Nanobody design against bacterial holo-[acyl-carrier-protein] synthase

The starting design was a nanobody (VHH) of 112 residues that sat against a largely helical face of its target, bacterial holo-[acyl-carrier-protein] synthase, and also reached a strand and nearby loops. All structures and binding effects described here were computed, and none was measured. Residues are numbered sequentially along each chain, without an antibody numbering scheme.

Target sequence: MSSNKIIGIGVDIESIQRFRDKPFAGNENFYKRIFTPLEIEYCLSKNDPYPNFTARFCAKEAIKKAIPQDLFIGWKDAEIRNDKTGKPFVHFLTSHKKNHPTFKDYVVHISLSHDKTQAIAFVVVQKD

Starting nanobody: EVQLVESGGGLVQAGGSLRLSCVASGINVGTSYLAWYRQPPGNERDWVATIYRGMPFYADSVKGRFTVSRDNAKNTLYLQMNSLEPEDTATYYCWDFFKDIWGQGTLVTVSS

In silico complex, binder last:
Amino acid sequence: MSSNKIIGIGVDIESIQRFRDKPFAGNENFYKRIFTPLEIEYCLSKNDPYPNFTARFCAKEAIKKAIPQDLFIGWKDAEIRNDKTGKPFVHFLTSHKKNHPTFKDYVVHISLSHDKTQAIAFVVVQKD
Amino acid sequence: EVQLVESGGGLVQAGGSLRLSCVASGINVGTSYLAWYRQPPGNERDWVATIYRGMPFYADSVKGRFTVSRDNAKNTLYLQMNSLEPEDTATYYCWDFFKDIWGQGTLVTVSS
Repeated sequence: MSSNKIIGIGVDIESIQRFRDKPFAGNENFYKRIFTPLEIEYCLSKNDPYPNFTARFCAKEAIKKAIPQDLFIGWKDAEIRNDKTGKPFVHFLTSHKKNHPTFKDYVVHISLSHDKTQAIAFVVVQKD
Repeated sequence: EVQLVESGGGLVQAGGSLRLSCVASGINVGTSYLAWYRQPPGNERDWVATIYRGMPFYADSVKGRFTVSRDNAKNTLYLQMNSLEPEDTATYYCWDFFKDIWGQGTLVTVSS
């Protein structure tokens, strides 16, 4: 029976104001470099989208900290989605043929939170 | 207004070292998401190194040879380049992610 070993953890915290200062309207190309269309659509569906944008940015940065240093991911390679209960999870996109095709070998757990001013993401990575 | 000004480029022989500086104004280097990119002659800009919240990340081609760092008192980002190879010849740019602003670049030429 194989065991899932924790191979890394990551955390990132960021001010929501950094994204408010660069609102989606007028800065669409900036957002499209960081976030997938699905993530943009989800965040913009909220009355105030910026806590959700910031939390997703934090999640992407926390994943980078949690995976082995020899793996490289871009922001859009890790898409943050919500399940039917509203819990966030990570969907890895298959764009890594040149680098490391190994994200299917990892189980990634995330937790997101925010208050009025900051968002935080916590990530645990296990190898299957 | 945000400005980034690179300096420290020049001609160096293979195996040598250089330190590049990126002096910032209008932002706080200590809380910024900053990166070094390079553009080899006739090629596109390639990512070199990033520093965010004190965590550095490096491209595979420069790991172990290059070190990114910052001096908050001087509001300056550094790139220490050791064991330079002719393939490191490029114009080096610093970039602020959140402001999406580039410096003018500084040329590094590594001769064999």

The site combined hydrophobic and charged surfaces. In the binder's CDR3, F97 packed against target F30, I34, F57 and W75, F98 lay against target E14, R18, F19 and F57, and D100 formed a salt bridge with target R33. In CDR1, Y33 contacted target F57, E61, K64 and W75, and the backbone of T31 hydrogen-bonded to target R18.

In CDR2, Y52 and R53 faced the target strand carrying D12, I13 and E14, while the binder's own F57 rested on target K64 and K65. From the framework, W47 packed on target F72 and K63 hydrogen-bonded to the backbone of target Q69. Each mutant below was made from the best design so far and compared with it, and mutations always refer to the binder.

F98K, in CDR3, was predicted to be strongly deleterious. The phenylalanine had packed against target F19 and F57 and the side chains of E14 and R18, whereas the lysine mutant could not be placed on the target with confidence. Lysine might seem a good partner for E14, but it removed a broad nonpolar surface and would have brought positive charge near R18. Either could have contributed.

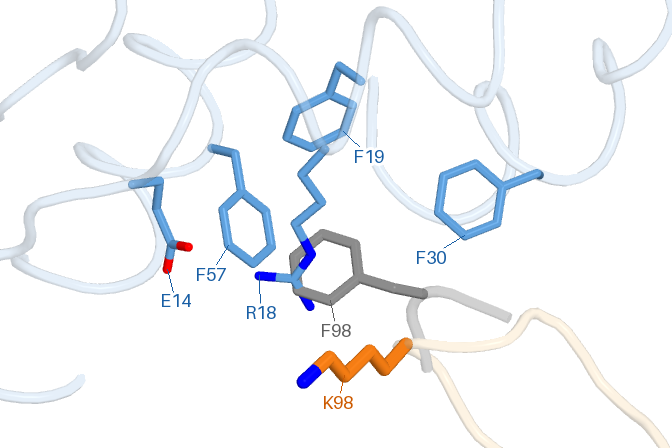
F98K with target E14, R18, F19, F30 and F57, showing the old side chain in gray, the new one in orange and target residues in blue. In every panel, a dashed line is a polar contact in that particular model; the text counts only contacts that most of the models share.

With Y33N in CDR1, the modelled interface deteriorated sharply. Tyrosine had done two jobs, packing against target F57, E61 and W75 and hydrogen-bonding to E61 and K64. No reliable binding pose emerged for the mutant. Asparagine can form hydrogen bonds, but it is probably too short to reach the same partners and has no comparable ring to lay against the target.

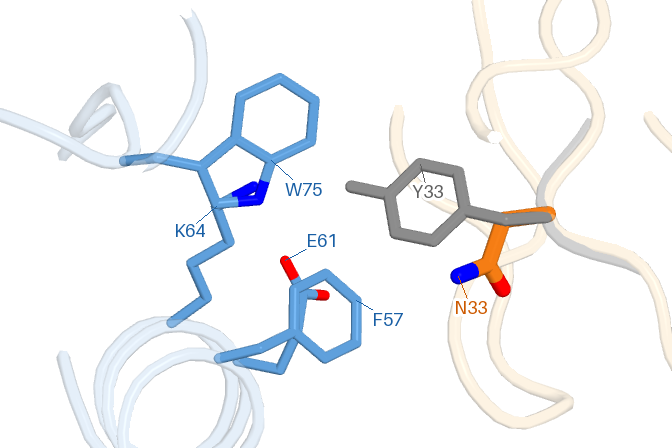
Y33N, overlaid on the earlier design's pose, with target F57, E61, K64 and W75.

F57L, in the binder's CDR2, was predicted to be neutral. The phenylalanine had rested on target K64 and K65, whose long carbon chains offer some nonpolar surface, while leucine only grazed K64. Giving up this packing had little effect, which suggested that it contributed little. The starting design remained the best design so far.

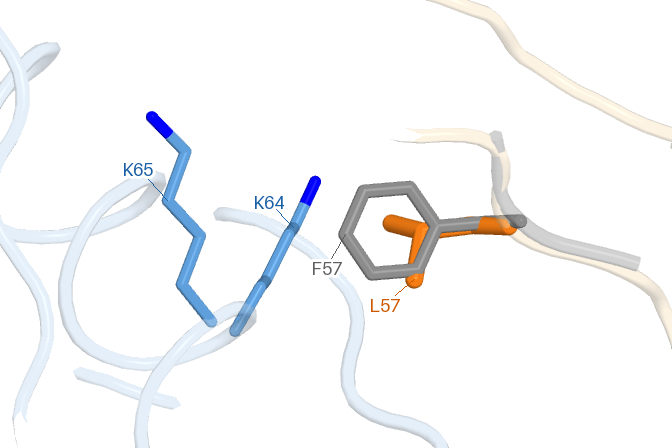
Binder F57L with target K64 and K65.

Y33R was expected to hurt binding. The tyrosine's packing on target F57, E61 and W75 and its hydrogen bonds to E61 and K64 gave way to an uncertain pose. Arginine is long enough to reach E61 in principle, but it is flexible, and its charge would also lie near target K64. It seemed a poor substitute for a rigid, neutral ring.

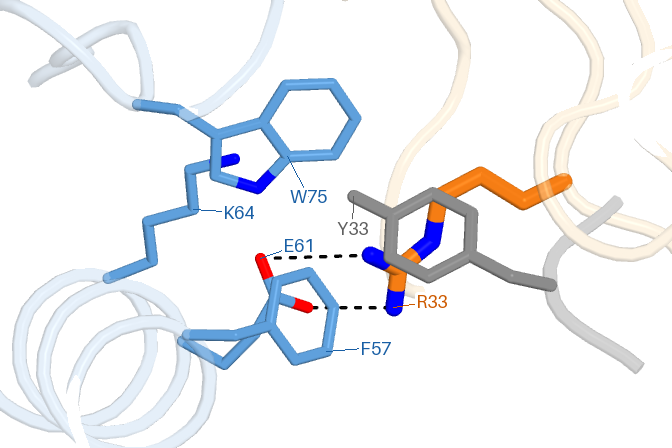
Y33R with target F57, E61, K64 and W75.

Y52R, in CDR2, made the modelled interaction stronger. Tyrosine had hydrogen-bonded to target D12 and E14 and packed against D12, F57 and E61. Arginine formed salt bridges with D12, E14 and E61, added a hydrogen bond to the backbone of target I13, and still packed on F57 and E61. The likely reason for the gain was that a cluster of carboxylates is better matched by a positive group with several hydrogen-bond donors than by a neutral hydroxyl. Y52R was carried forward.

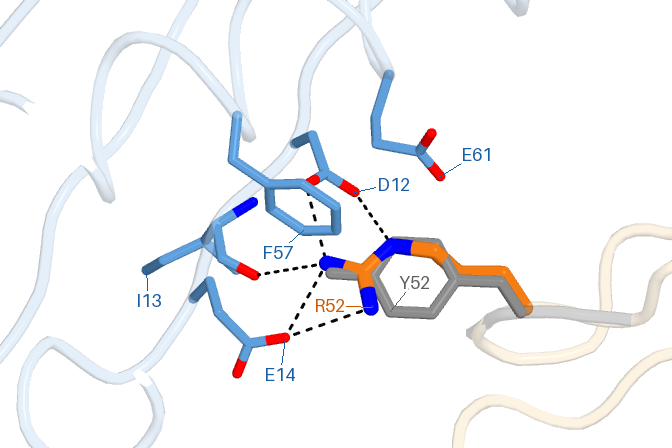
Y52R with target D12, I13, E14, F57 and E61.

F98L weakened the modelled interaction considerably. Of the phenylalanine's partners, target E14, R18, F19 and F57, leucine kept only R18, and the binder shifted on the target. Binder T31 lost its hydrogen bond to R18, and binder R52 lost its contacts with the I13 backbone and target F57. New hydrogen bonds, from binder Y33 to target K64 and W75 and from binder K63 to the backbone of target D70, did not compensate. Hydrophobicity alone was apparently not enough at position 98.

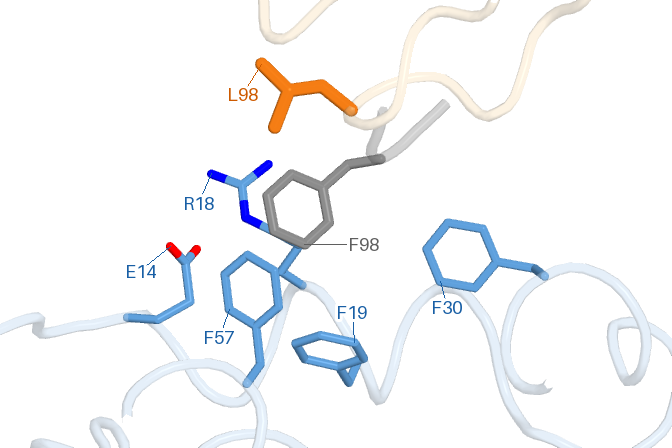
F98L with target E14, R18, F19, F30 and F57.

F57W left the modelled interface about as good as before. In the design carrying R52, the binder's phenylalanine packed only on target K64, and the larger tryptophan reached K65 as well. Since neither a smaller nor a larger side chain had made a clear difference, the extent of packing on these lysines appeared to matter little. The mutation was not kept.

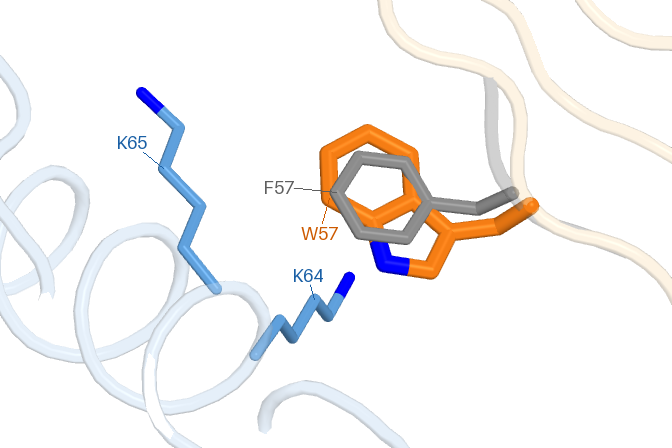
Binder F57W with target K64 and K65.

Y33H was predicted to be highly deleterious. Tyrosine had been packing against target F57, E61 and W75 and hydrogen-bonding to E61, and with histidine the complex had no dependable pose. Histidine is aromatic and can hydrogen-bond, but it is shorter and more polar. Together with the asparagine and arginine results, this suggested that the site needed tyrosine's particular combination of reach and nonpolar surface.

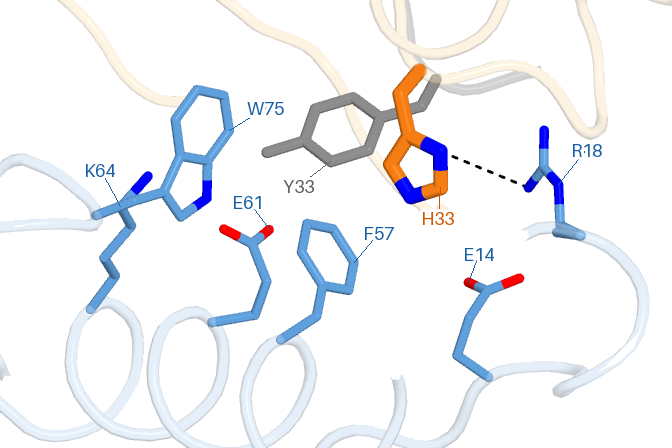
Y33H with target E14, R18, F57, E61, K64 and W75.

The modelled interface also deteriorated with F98N. Asparagine hydrogen-bonded to target R18 in place of the ring's packing on E14, R18, F19 and F57, and the pose moved. Binder Y37 now met target R33, binder W47 met target G74, and the backbone of binder P56 bonded to target Q69, while T31 and R52 lost the same contacts as with leucine. Loss of the ring was again the probable cause. The contacts did not clearly explain why the predicted penalty was milder than for leucine.

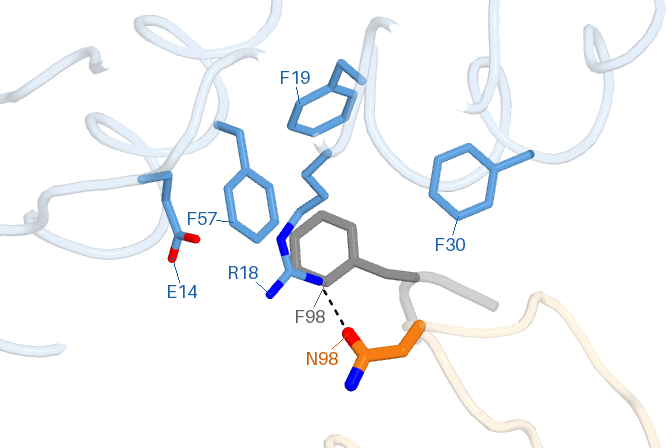
F98N with target E14, R18, F19, F30 and F57.

R52F+F97Q was expected to hurt binding badly. Binder R52 had formed salt bridges with target D12, E14 and E61, and binder F97 had packed among target F30, I34, F57 and W75. The double mutant gave no trustworthy pose. It removed the positive charge facing an acidic patch and put a polar amide into a hydrophobic one. Both changes were plausibly unfavorable, but their effects could not be separated.

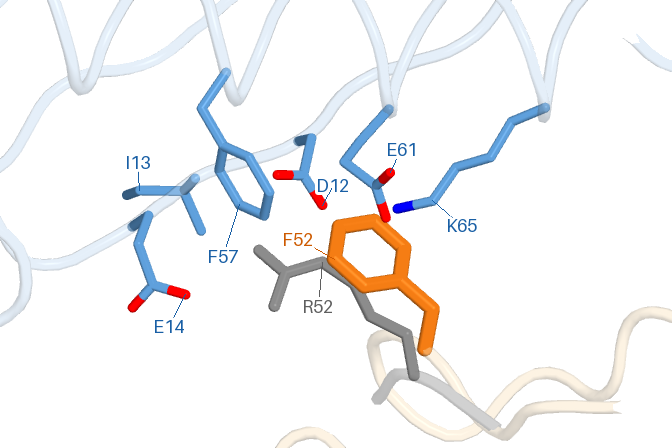
R52F from R52F+F97Q, overlaid on the earlier design's pose, with target D12, I13, E14, F57, E61 and K65.

Y33R, this time in the design carrying R52, made the modelled interaction much weaker. Once again the tyrosine's contacts with target F57, E61 and W75 were replaced by a pose too uncertain to interpret. Binder R52 already paired with E61, so another arginine may have had little to gain there. Arginine had thus been favorable at position 52 and unfavorable at 33, although both positions faced the same glutamate.

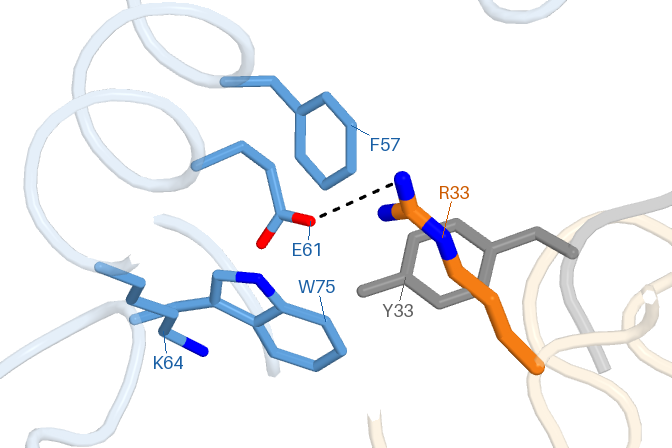
Y33R in the design carrying R52, with target F57, E61, K64 and W75.

For F98M the prediction was a large deleterious effect. Like leucine, methionine packed only on target R18, giving up E14, F19 and F57, and the same contacts of binder T31 and R52 disappeared. Binder W95 gained packing on target F30 and binder K63 bonded to the backbone of target D70, but binder R53 came close to the similarly charged target K65. Even a flexible hydrophobic chain seemed unable to replace the flat ring, which may also have helped to hold CDR1 and CDR2 against the target.

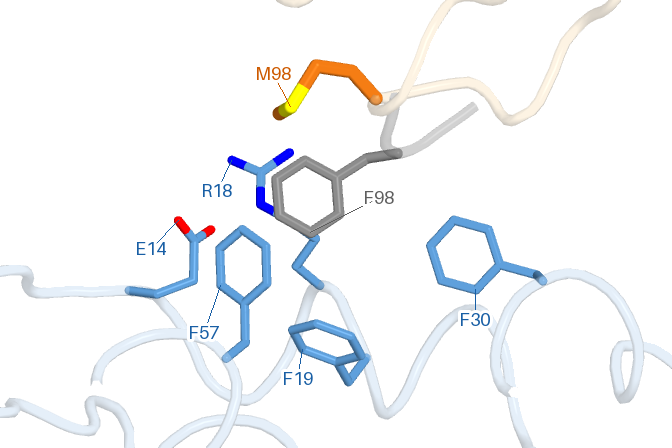
F98M with target E14, R18, F19, F30 and F57.

With F97G, in CDR3, the modelled interface deteriorated severely. Phenylalanine had filled the space among target F30, I34, F57 and W75, and the glycine mutant had no convincing placement. Removing the side chain presumably left this hydrophobic patch uncovered, and glycine may also have made the loop more flexible.

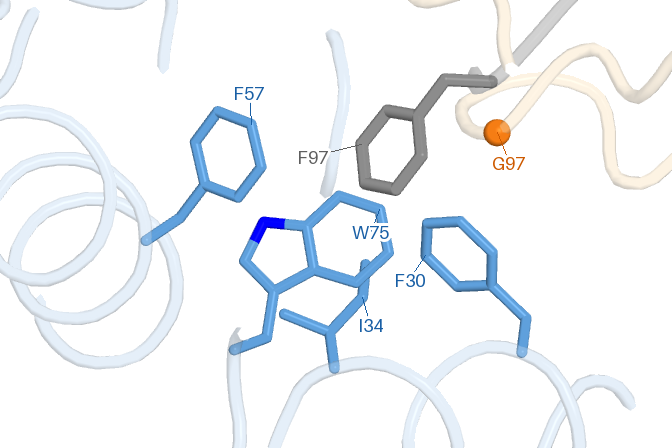
F97G with target F30, I34, F57 and W75.

F97L was predicted to be beneficial. Leucine packed against the same target residues as phenylalanine: F30, I34, F57 and W75. Elsewhere, binder R52 lost its packing on target F57 and E61 and moved near the positively charged target R18, so the contacts offered no obvious explanation for the gain. A smaller, branched side chain may simply have fitted better. Position 97 appeared to need hydrophobic bulk without needing a ring, and F97L joined Y52R in the best design so far.

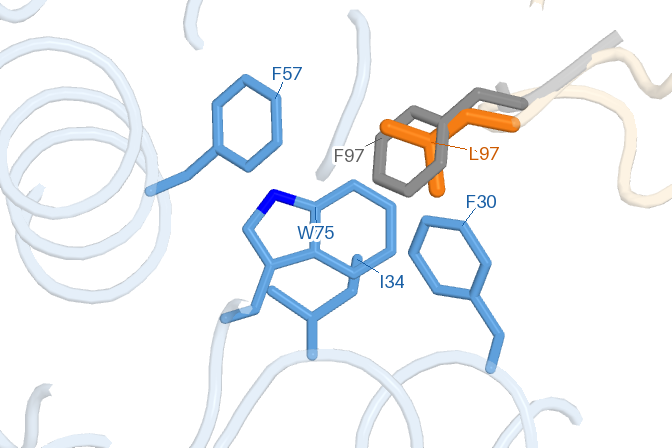
F97L with target F30, I34, F57 and W75.

The modelled interface improved with F57Y+D100Q. In CDR2, the binder's phenylalanine had packed on target K64 and K65, and tyrosine packed on K64 alone. In CDR3, aspartate's salt bridge with target R33 was replaced by glutamine packing on target F30. A longer, uncharged side chain may have suited the edge of the hydrophobic patch, but neither mutation was tested alone, so neither could be given the credit. The salt bridge was at least dispensable in this combination. Both mutations were carried forward.

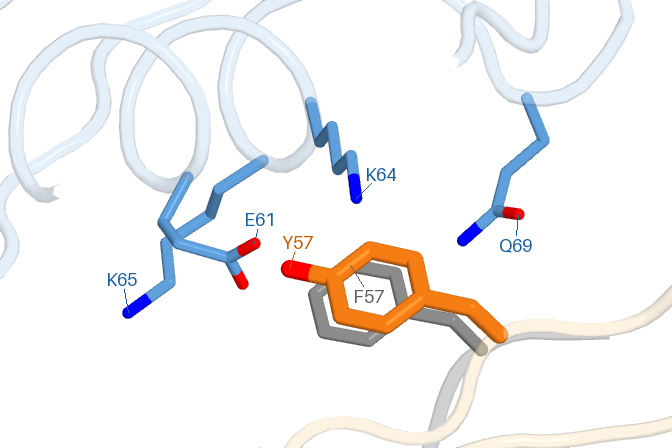
Binder F57Y from F57Y+D100Q, with target E61, K64, K65 and Q69.

F98K, introduced into this updated design, was again expected to hurt greatly. By now the phenylalanine packed on target F30 as well as E14, R18, F19 and F57, and its backbone hydrogen-bonded to target K22. With lysine, the binder's position was once more unresolved. The gains made elsewhere had evidently not reduced the dependence on this ring.

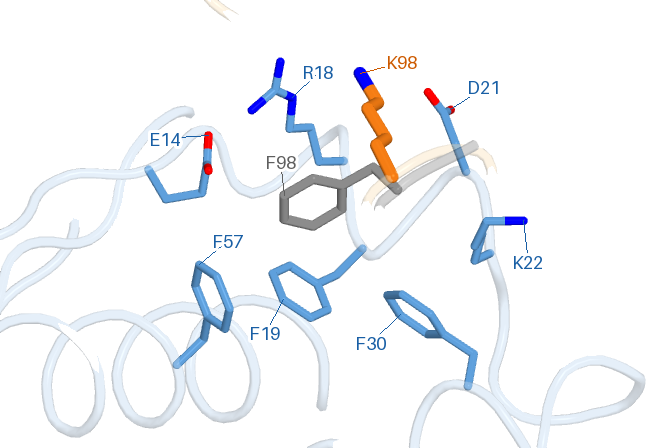
F98K, overlaid on the earlier design's pose, with target E14, R18, F19, D21, K22, F30 and F57.

The best design overall was Y52R+F57Y+F97L+D100Q. It had a confidently modelled interface and was predicted to bind far better than the starting nanobody.

Final nanobody: EVQLVESGGGLVQAGGSLRLSCVASGINVGTSYLAWYRQPPGNERDWVATIRRGMPYYADSVKGRFTVSRDNAKNTLYLQMNSLEPEDTATYYCWDLFKQIWGQGTLVTVSS

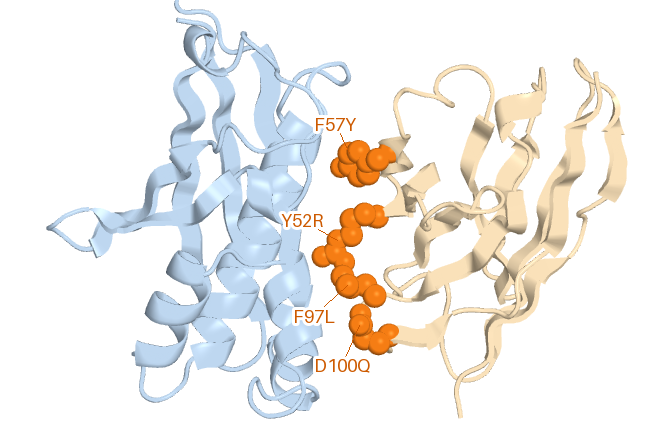
The final complex, with the target in pale blue, the binder in pale orange and the side chains that differ from the start as orange spheres.

The predictions favored a binder that covered the hydrophobic surface around target F57 and brought positive charge to the acidic strand beside it. Binder positions 33, 97 and 98 appeared to carry the packing. Position 33 favored tyrosine, which lay against target F57 and W75 while hydrogen-bonding to E61. Position 98 favored phenylalanine, spanning target R18, F19, F30 and F57. Position 97 favored a hydrophobic side chain among target F30, I34, F57 and W75, with leucine preferred to phenylalanine.

Position 52 favored arginine, which in the final model paired with target D12 and E14 alongside binder R53, even though both arginines lay near target R18. Binder position 57 was tolerant, and tyrosine there was favored in combination with glutamine at 100. The predictions argued against shorter polar or positively charged residues at 33, aliphatic, polar or positively charged replacements for the ring at 98, and removal of the side chain at 97.